# Shaping a nanobody against a DUF3224 protein

The target is a DUF3224 domain-containing protein from a Planctomycetota bacterium.

Target sequence: MPTANATFKIASWKEEPYTTEPQKMVQAHVARTFEGDLEGTSHTEYLMAYTPAGASFVGLERFTGKLKGKEGTFVFQREGDVGADGVVHERFHIIAGSGTGKLEGISGKGTWDSGHADSYPIAFEFTL

Starting nanobody, numbered sequentially and not by an antibody scheme: EVQLVESGGGLVQAGGSLRLSCVASGIDISDSFMAWYRQPPGNERDWVATIWDEFIGYADSVKGRFTVSRDNAKNTLYLQMNSLEPEDTATYYCWDFFRSIWGQGTLVTVSS

Modelled complex:
Amino acid sequence: MPTANATFKIASWKEEPYTTEPQKMVQAHVARTFEGDLEGTSHTEYLMAYTPAGASFVGLERFTGKLKGKEGTFVFQREGDVGADGVVHERFHIIAGSGTGKLEGISGKGTWDSGHADSYPIAFEFTL
Amino acid sequence: EVQLVESGGGLVQAGGSLRLSCVASGIDISDSFMAWYRQPPGNERDWVATIWDEFIGYADSVKGRFTVSRDNAKNTLYLQMNSLEPEDTATYYCWDFFRSIWGQGTLVTVSS
Repeated sequence: MPTANATFKIASWKEEPYTTEPQKMVQAHVARTFEGDLEGTSHTEYLMAYTPAGASFVGLERFTGKLKGKEGTFVFQREGDVGADGVVHERFHIIAGSGTGKLEGISGKGTWDSGHADSYPIAFEFTL
Repeated sequence: EVQLVESGGGLVQAGGSLRLSCVASGIDISDSFMAWYRQPPGNERDWVATIWDEFIGYADSVKGRFTVSRDNAKNTLYLQMNSLEPEDTATYYCWDFFRSIWGQGTLVTVSS
């Protein structure tokens, strides 16, 4: 399975609490920029729950740009948690049927684990 | 624009205390998932403590000696450091996890 290797940065992050009792839950609106085998931008809508162990989240993210030179869009689903030590443990998969343009038919998956960083390495295992 | 500014560092003798501040702008600290990290001279940054909602977690090396708190009215995160040891010598940073923003750091030197 081919691998696309990239880095991303958080361009914006805004949370809106939608419940505060008994536990805080938020919707998060996030924009990212990508460099490397993915070149482009993305927007994510997360739902997040704060717990005594940290936070847990799910999200849907639309990427717009180029994957290894092929232009289009796709959506991937993220899920994971962050512990008290700030370490994120995440897995994701590309939603089959979400690809457009030169990315029609894309599928794939990956994992992403990270603590503190200025930019974040990420790898997609994909088929096109 | 989000900014974090640490202050309160300085020279202190072993057994002493310091209180660090991290003033935030561009975010509401009451809605933040934030941490203190420290970077000893010549070493990587180490996690110290995290605050999220009403919860706080501490690294084992600082439990019982360090206390995190916040003042939402002043949009400020605090680190109260007691019973300081020479091994606590480091530049201390506050960090917003989800926005991936660091402060510039404040130096703490603990002399024996």

Every structure and binding outcome here is a computed prediction, and none has been measured.

## 1. S100N

What happens when a serine in the binder's CDR3 becomes asparagine? S100N is predicted to be harmful. Ser100 rests against target Tyr120 and hydrogen-bonds both to that residue and to the backbone of target Ala117. Asparagine is also polar, though longer, but this mutant cannot be placed reliably on the target, so there are no new contacts to explain the result. The starting design remains the template, the best design so far, on which the next mutant is built.

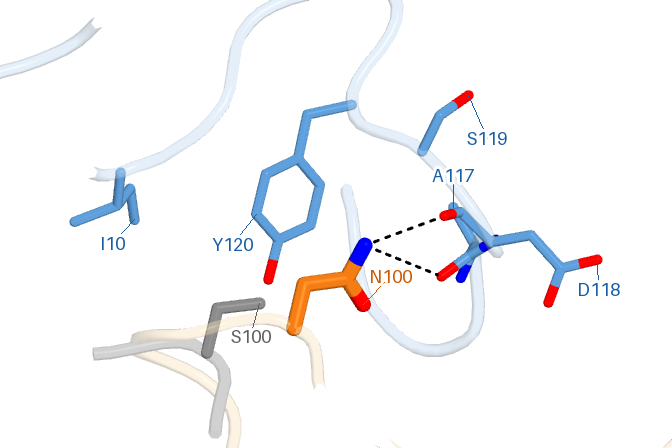
S100N near target Ala117, Asp118 and Tyr120, with the old side chain in gray, the new one in orange and target residues in blue. Each close-up shows one of several predicted models, with close polar atoms joined by dashes; the text goes by what most predictions agree on, which may be fewer bonds.

## 2. E54R

How does a charge reversal in CDR2 fare? E54R is predicted to boost binding. The binder's Glu54 has no lasting contact with the target, whereas Arg54 forms a salt bridge with target Glu21 and a hydrogen bond to the backbone of target Thr20. A long, positively charged side chain probably suits this loop because it can reach a carboxylate that glutamate would repel. E54R joins the template.

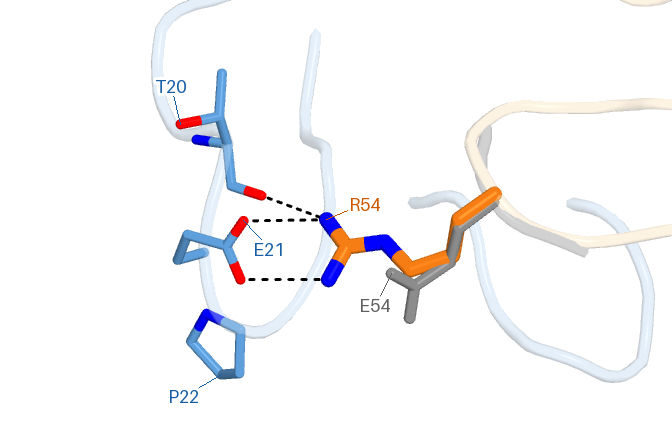
E54R beside target Thr20, Glu21 and Pro22.

## 3. F55M

Next door in CDR2, what does a flexible chain do in place of a ring? The predicted effect of F55M is negative. Binder Phe55 lies against target Thr51 and Pro52, while methionine settles against target Gly54 and Ala84.

Other contacts shift too. Binder Phe33 trades target Gly54 and Ala55 for Gly86, and the binder's backbone loses a hydrogen bond from Ser30 to target Lys24 while gaining one from Phe97 to target Tyr120. The new arrangement apparently does not make up for taking a flat ring off the proline. The template keeps Phe55.

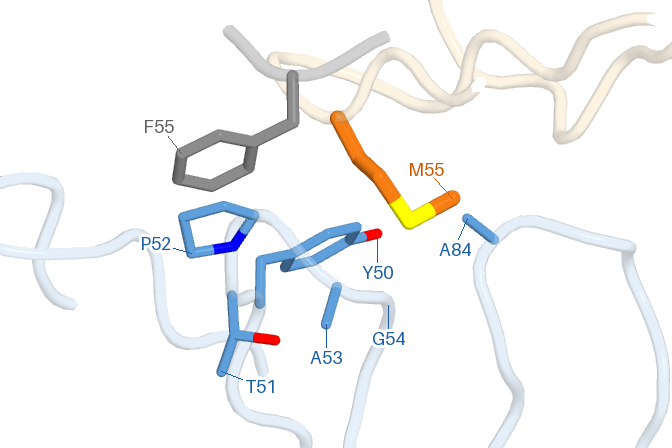
F55M with target Thr51, Pro52, Gly54 and Ala84.

## 4. F98I/S100F

Suppose CDR3 gives up a ring at one position and acquires one at another: what follows? F98I/S100F is predicted to be strongly deleterious. In the template, Phe98 nestles among target Trp13, Met48 and Val82, and Ser100 touches target Ile10 and hydrogen-bonds to target Tyr120. The mutant has no trustworthy bound arrangement. Branched isoleucine may fit poorly, or phenylalanine may crowd a site where it cannot replace serine's hydrogen bond, but the two effects cannot be separated. Neither substitution is kept.

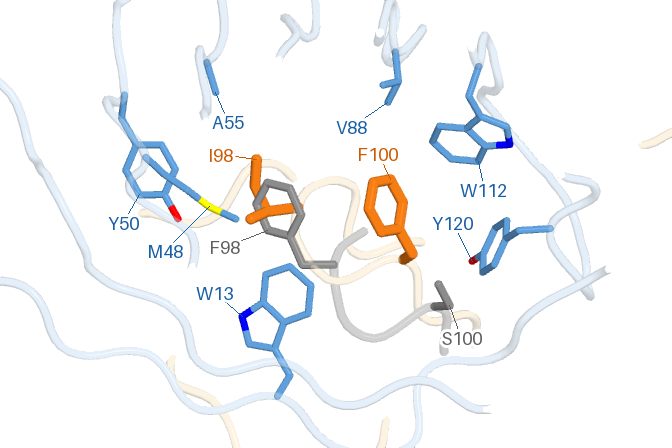
F98I/S100F among target residues including Trp13, Met48 and Tyr120.

## 5. D31Y/F55T

What about tyrosine in CDR1 together with threonine in CDR2? D31Y/F55T is predicted to diminish binding sharply. Binder Asp31 forms a salt bridge with target Lys24, which uncharged tyrosine cannot reproduce, and threonine offers much less surface than Phe55 for covering target Thr51 and Pro52. Either loss could matter, although the mutant's placement is too uncertain to tell. The template is unchanged.

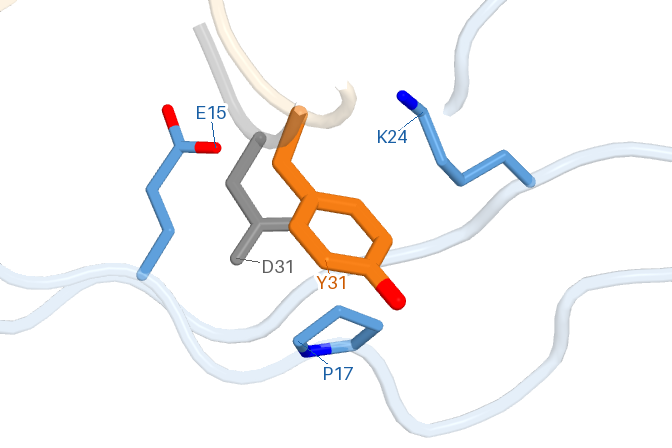
D31Y with target Glu15, Pro17 and Lys24.

## 6. T50L/R99G

How does the binder respond to leucine in CDR2 and glycine in CDR3? T50L/R99G is predicted to be very harmful. Both original residues hydrogen-bond to the target's backbone, Thr50 at Ala84 and Arg99 at Trp13, against which the arginine also leans. Leucine has no hydroxyl, and glycine removes a side chain while making the loop more flexible. These are plausible costs, but no dependable complex emerges and neither substitution can be blamed alone. Both are dropped.

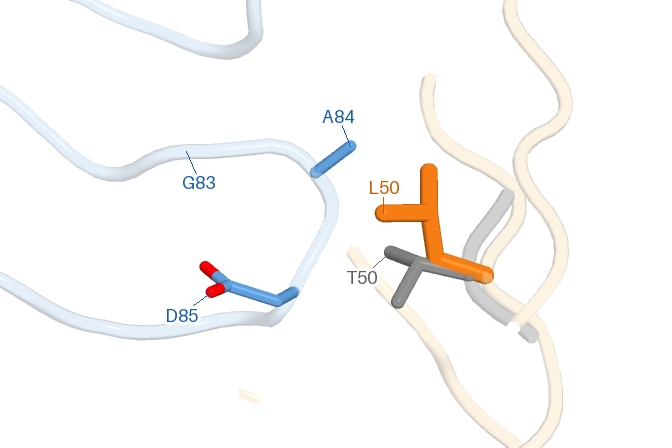
T50L, with the mutant laid onto the template's pose, near target Gly83, Ala84 and Asp85.

## 7. S30T

Does an extra methyl group in CDR1 matter? S30T is predicted to be neutral. Binder Ser30 hydrogen-bonds through its backbone to target Lys24. Thr30 only grazes that lysine, and the salt bridge from binder Asp31 disappears as well. Since the outcome holds steady, these links to Lys24 seem to contribute little. With nothing gained, the template retains serine.

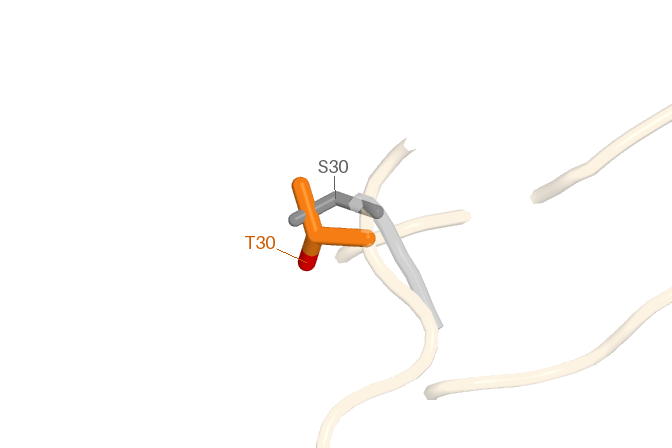
S30T, with no target residue close enough to be drawn.

## 8. F55Y/F98H

What if phenylalanines in CDR2 and CDR3 both become more polar rings? F55Y/F98H is predicted to be beneficial. Binder Tyr55 preserves the contact with target Thr51 and Pro52 and extends it to target Tyr50. Binder His98 stays against target Trp13, gives up target Met48 and Val82, and gains a hydrogen bond to target Glu15.

Elsewhere, binder Ser30 loses its backbone bond to target Lys24, and binder Phe33 leaves target Gly54 and Ala55. Keeping flat rings while finding new partners may outweigh those losses, though the credit belongs to the pair. Both substitutions enter the template alongside E54R.

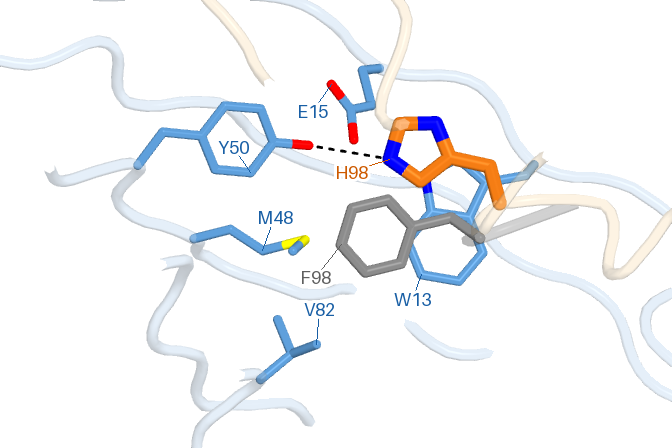
F98H with target Trp13, Glu15, Met48 and Val82.

## 9. D53T/Y55W

What comes of removing a charge and enlarging a ring within CDR2? The predicted effect of D53T/Y55W is strongly negative. In the template, Asp53 sits against target Lys24 and Tyr50, and Tyr55 covers target Tyr50 through Pro52. Threonine takes away a negative charge near a lysine, while tryptophan adds bulk close by. Both explanations are tentative, because the mutant's position on the target is unresolved. The template stands.

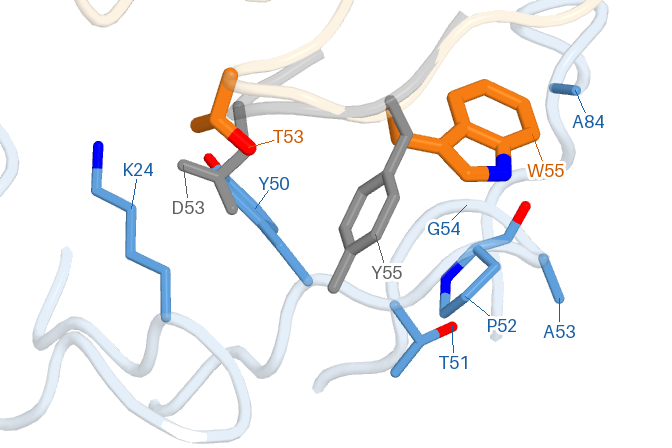
D53T/Y55W, with the mutant laid onto the template's pose, near target Lys24, Tyr50, Thr51 and Pro52.

## 10. Y55W

And what does the tryptophan do alone? Y55W is predicted to diminish binding. Binder Trp55 meets the same target residues as tyrosine, namely Tyr50, Thr51 and Pro52, so the contacts do not explain the decline. The setback is smaller than with D53T/Y55W, suggesting that replacing binder Asp53 adds a cost, at least beside tryptophan. Tyr55 stays.

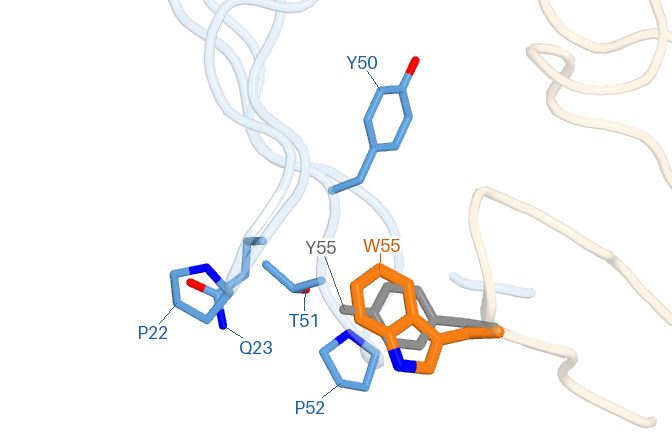
Y55W beside target Tyr50, Thr51 and Pro52.

## 11. F33Y/W52H

How do an added hydroxyl in CDR1 and a smaller ring in CDR2 combine? F33Y/W52H is predicted to be highly deleterious. Binder Trp52 spans target Tyr50, Pro52, Gly54 and Ala84, and hydrogen-bonds to the target backbone at Thr51 and Gly54. Histidine loses Pro52, Ala84 and the bond to Gly54.

Meanwhile, binder residue 33 moves from target Val82 to target Tyr50, and binder Thr50 loses its packing against target Ala84. Histidine is probably too small to bridge the target loops as tryptophan does, but F33Y may share responsibility. Neither is carried forward.

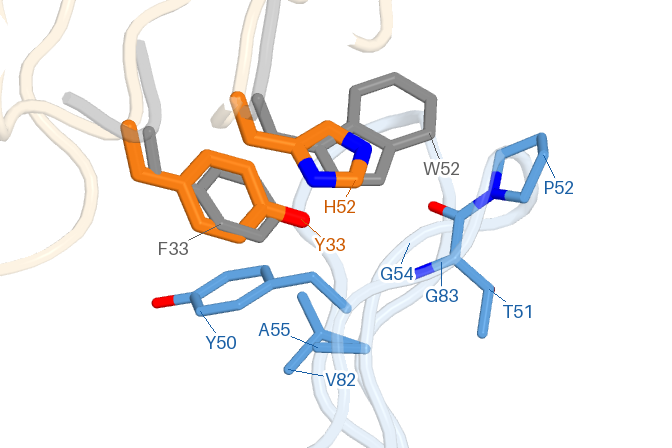
F33Y/W52H with target Tyr50, Thr51, Pro52, Gly54 and Val82.

## 12. F97Y

What does a hydroxyl do on the remaining phenylalanine of CDR3? F97Y is predicted to be harmless, though no improvement. Binder Phe97 makes hydrophobic contact with target Val82 and Val88. Tyrosine instead lies against target Gly86 and hydrogen-bonds to the target backbone at Asp85 and Gly86, while binder Thr50 again loses packing against target Ala84. The polar gains appear to balance the nonpolar losses, and the template keeps Phe97.

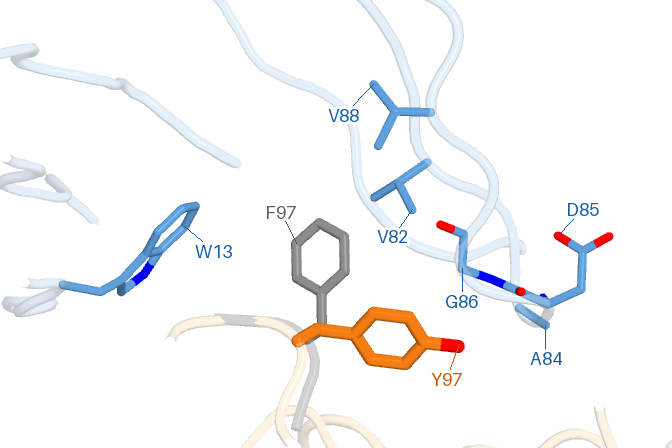
F97Y near target Val82, Asp85, Gly86 and Val88.

## 13. S32A

What if a CDR1 serine sheds its hydroxyl? S32A is predicted to leave binding about the same. Neither serine nor alanine at this binder position engages the target consistently, so there is presumably little at the interface to gain or lose. The substitution is not adopted.

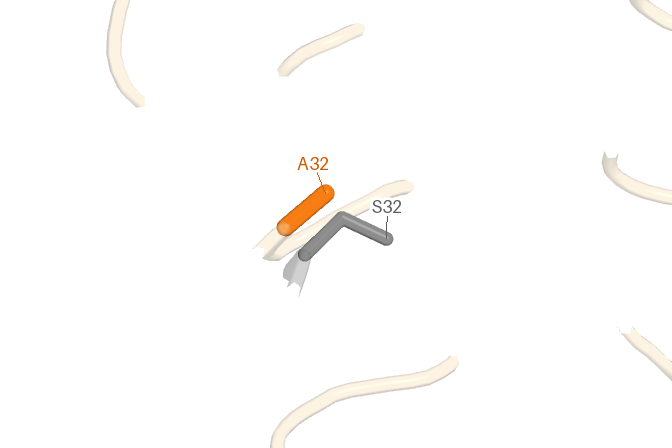
S32A, with no target residue near enough to appear.

## 14. Y55N/F97Y

How does F97Y fare when paired with asparagine in CDR2? Y55N/F97Y is predicted to be harmful. Binder Asn55 touches target Pro52 and hydrogen-bonds to the backbone of target Thr51, but lacks tyrosine's packing against target Tyr50 and Thr51. Binder Tyr97 again leaves the target's valines for Gly86, this time bonding only to the backbone of target Asp85.

Because F97Y alone is predicted to be neutral, losing the ring at position 55 is the likelier cause, although the substitutions may interact. The template takes neither.

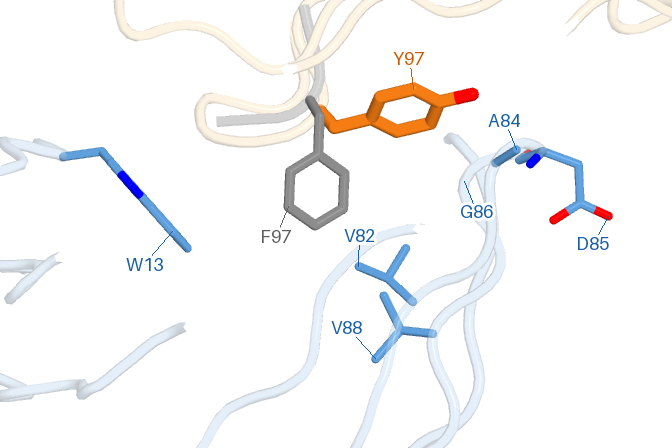
F97Y in the double mutant, with target Val82, Asp85, Gly86 and Val88.

## 15. S100N

What does S100N do on a template that now carries E54R/F55Y/F98H? It is predicted to boost binding greatly. Binder Asn100 keeps serine's packing and hydrogen bond with target Tyr120, and also bonds to the target backbone at Ala117 and Asp118. An amide can both donate and accept hydrogen bonds, which may suit this loop.

In addition, binder framework residue Arg45 gains a salt bridge with target Asp118, and binder Phe33 and Trp95 reach target Gly86. Packing is lost between binder Thr50 and target Ala84, and between binder Trp95 and target His116.

The same substitution is predicted to be harmful in the starting design, so its value depends on context. Perhaps the intervening substitutions seat CDR3 where asparagine can reach its partners. S100N joins the template.

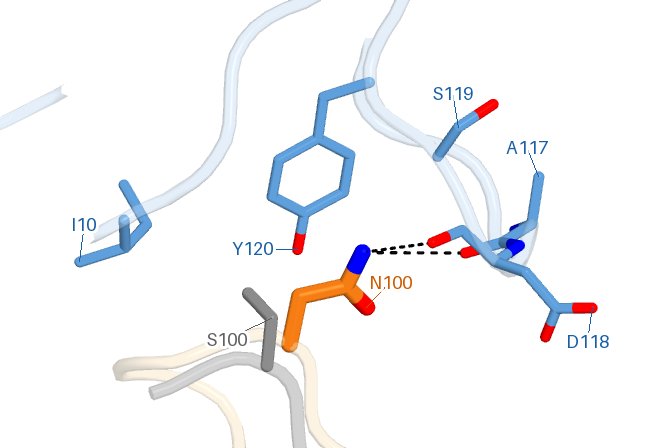
S100N with target Ala117, Asp118, Ser119 and Tyr120.

## 16. G57A

What happens when a CDR2 glycine acquires a methyl group? G57A is predicted to be neutral. Binder Gly57 has no persistent target partner, and alanine merely brushes target Ala84, while binder Phe97 loses contact with target Gly86. These changes seem too marginal to shift the balance, and glycine remains.

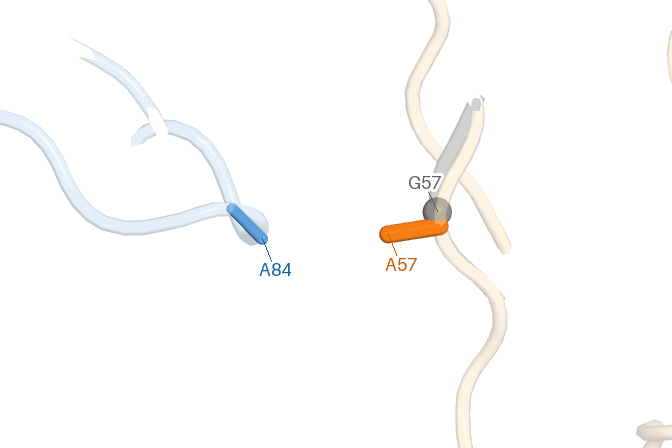
G57A next to target Ala84.

## The resulting design and what the target wants

The best design is mutant 15, which carries E54R/F55Y/F98H/S100N. It is predicted to bind far better than the starting nanobody, and its interface is modelled with confidence.

Final sequence: EVQLVESGGGLVQAGGSLRLSCVASGIDISDSFMAWYRQPPGNERDWVATIWDRYIGYADSVKGRFTVSRDNAKNTLYLQMNSLEPEDTATYYCWDFHRNIWGQGTLVTVSS

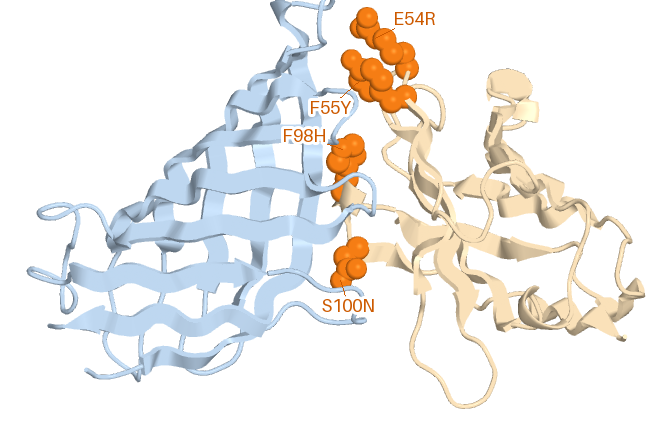
The whole final complex, with the target in pale blue, the binder in pale orange and the side chains that differ from the start as orange spheres.

The predictions favor an aromatic core on the binder. Trp52 bridges target Pro52 and Ala84, Tyr55 covers target Tyr50 through Pro52, and Phe33 and Phe97 meet the surface around target Val82 and Gly86. At position 98 the favored design has histidine, a polar ring beside target Trp13 and Glu15, though its predicted benefit is seen only together with Tyr55.

Around that core, they favor polar side chains that reach specific partners. Binder Arg54 supplies a positive charge for target Glu21, Thr50 bonds to the target backbone at Ala84, and Asn100, given the other retained substitutions, engages the target loop from Ala117 to Tyr120. The framework takes part too, with binder Tyr37 and Trp47 at target Asp85 and binder Arg45 at target Asp118.

The conservative substitutions tried at binder positions 30, 32, 57 and 97 make little predicted difference. The predictions argue against giving up the six-membered ring at position 55 for a flexible, small or larger side chain. They also disfavor the paired substitutions that shrink Trp52, remove the polar groups of Thr50, Asp53 or Arg99, or move a ring from position 98 to position 100.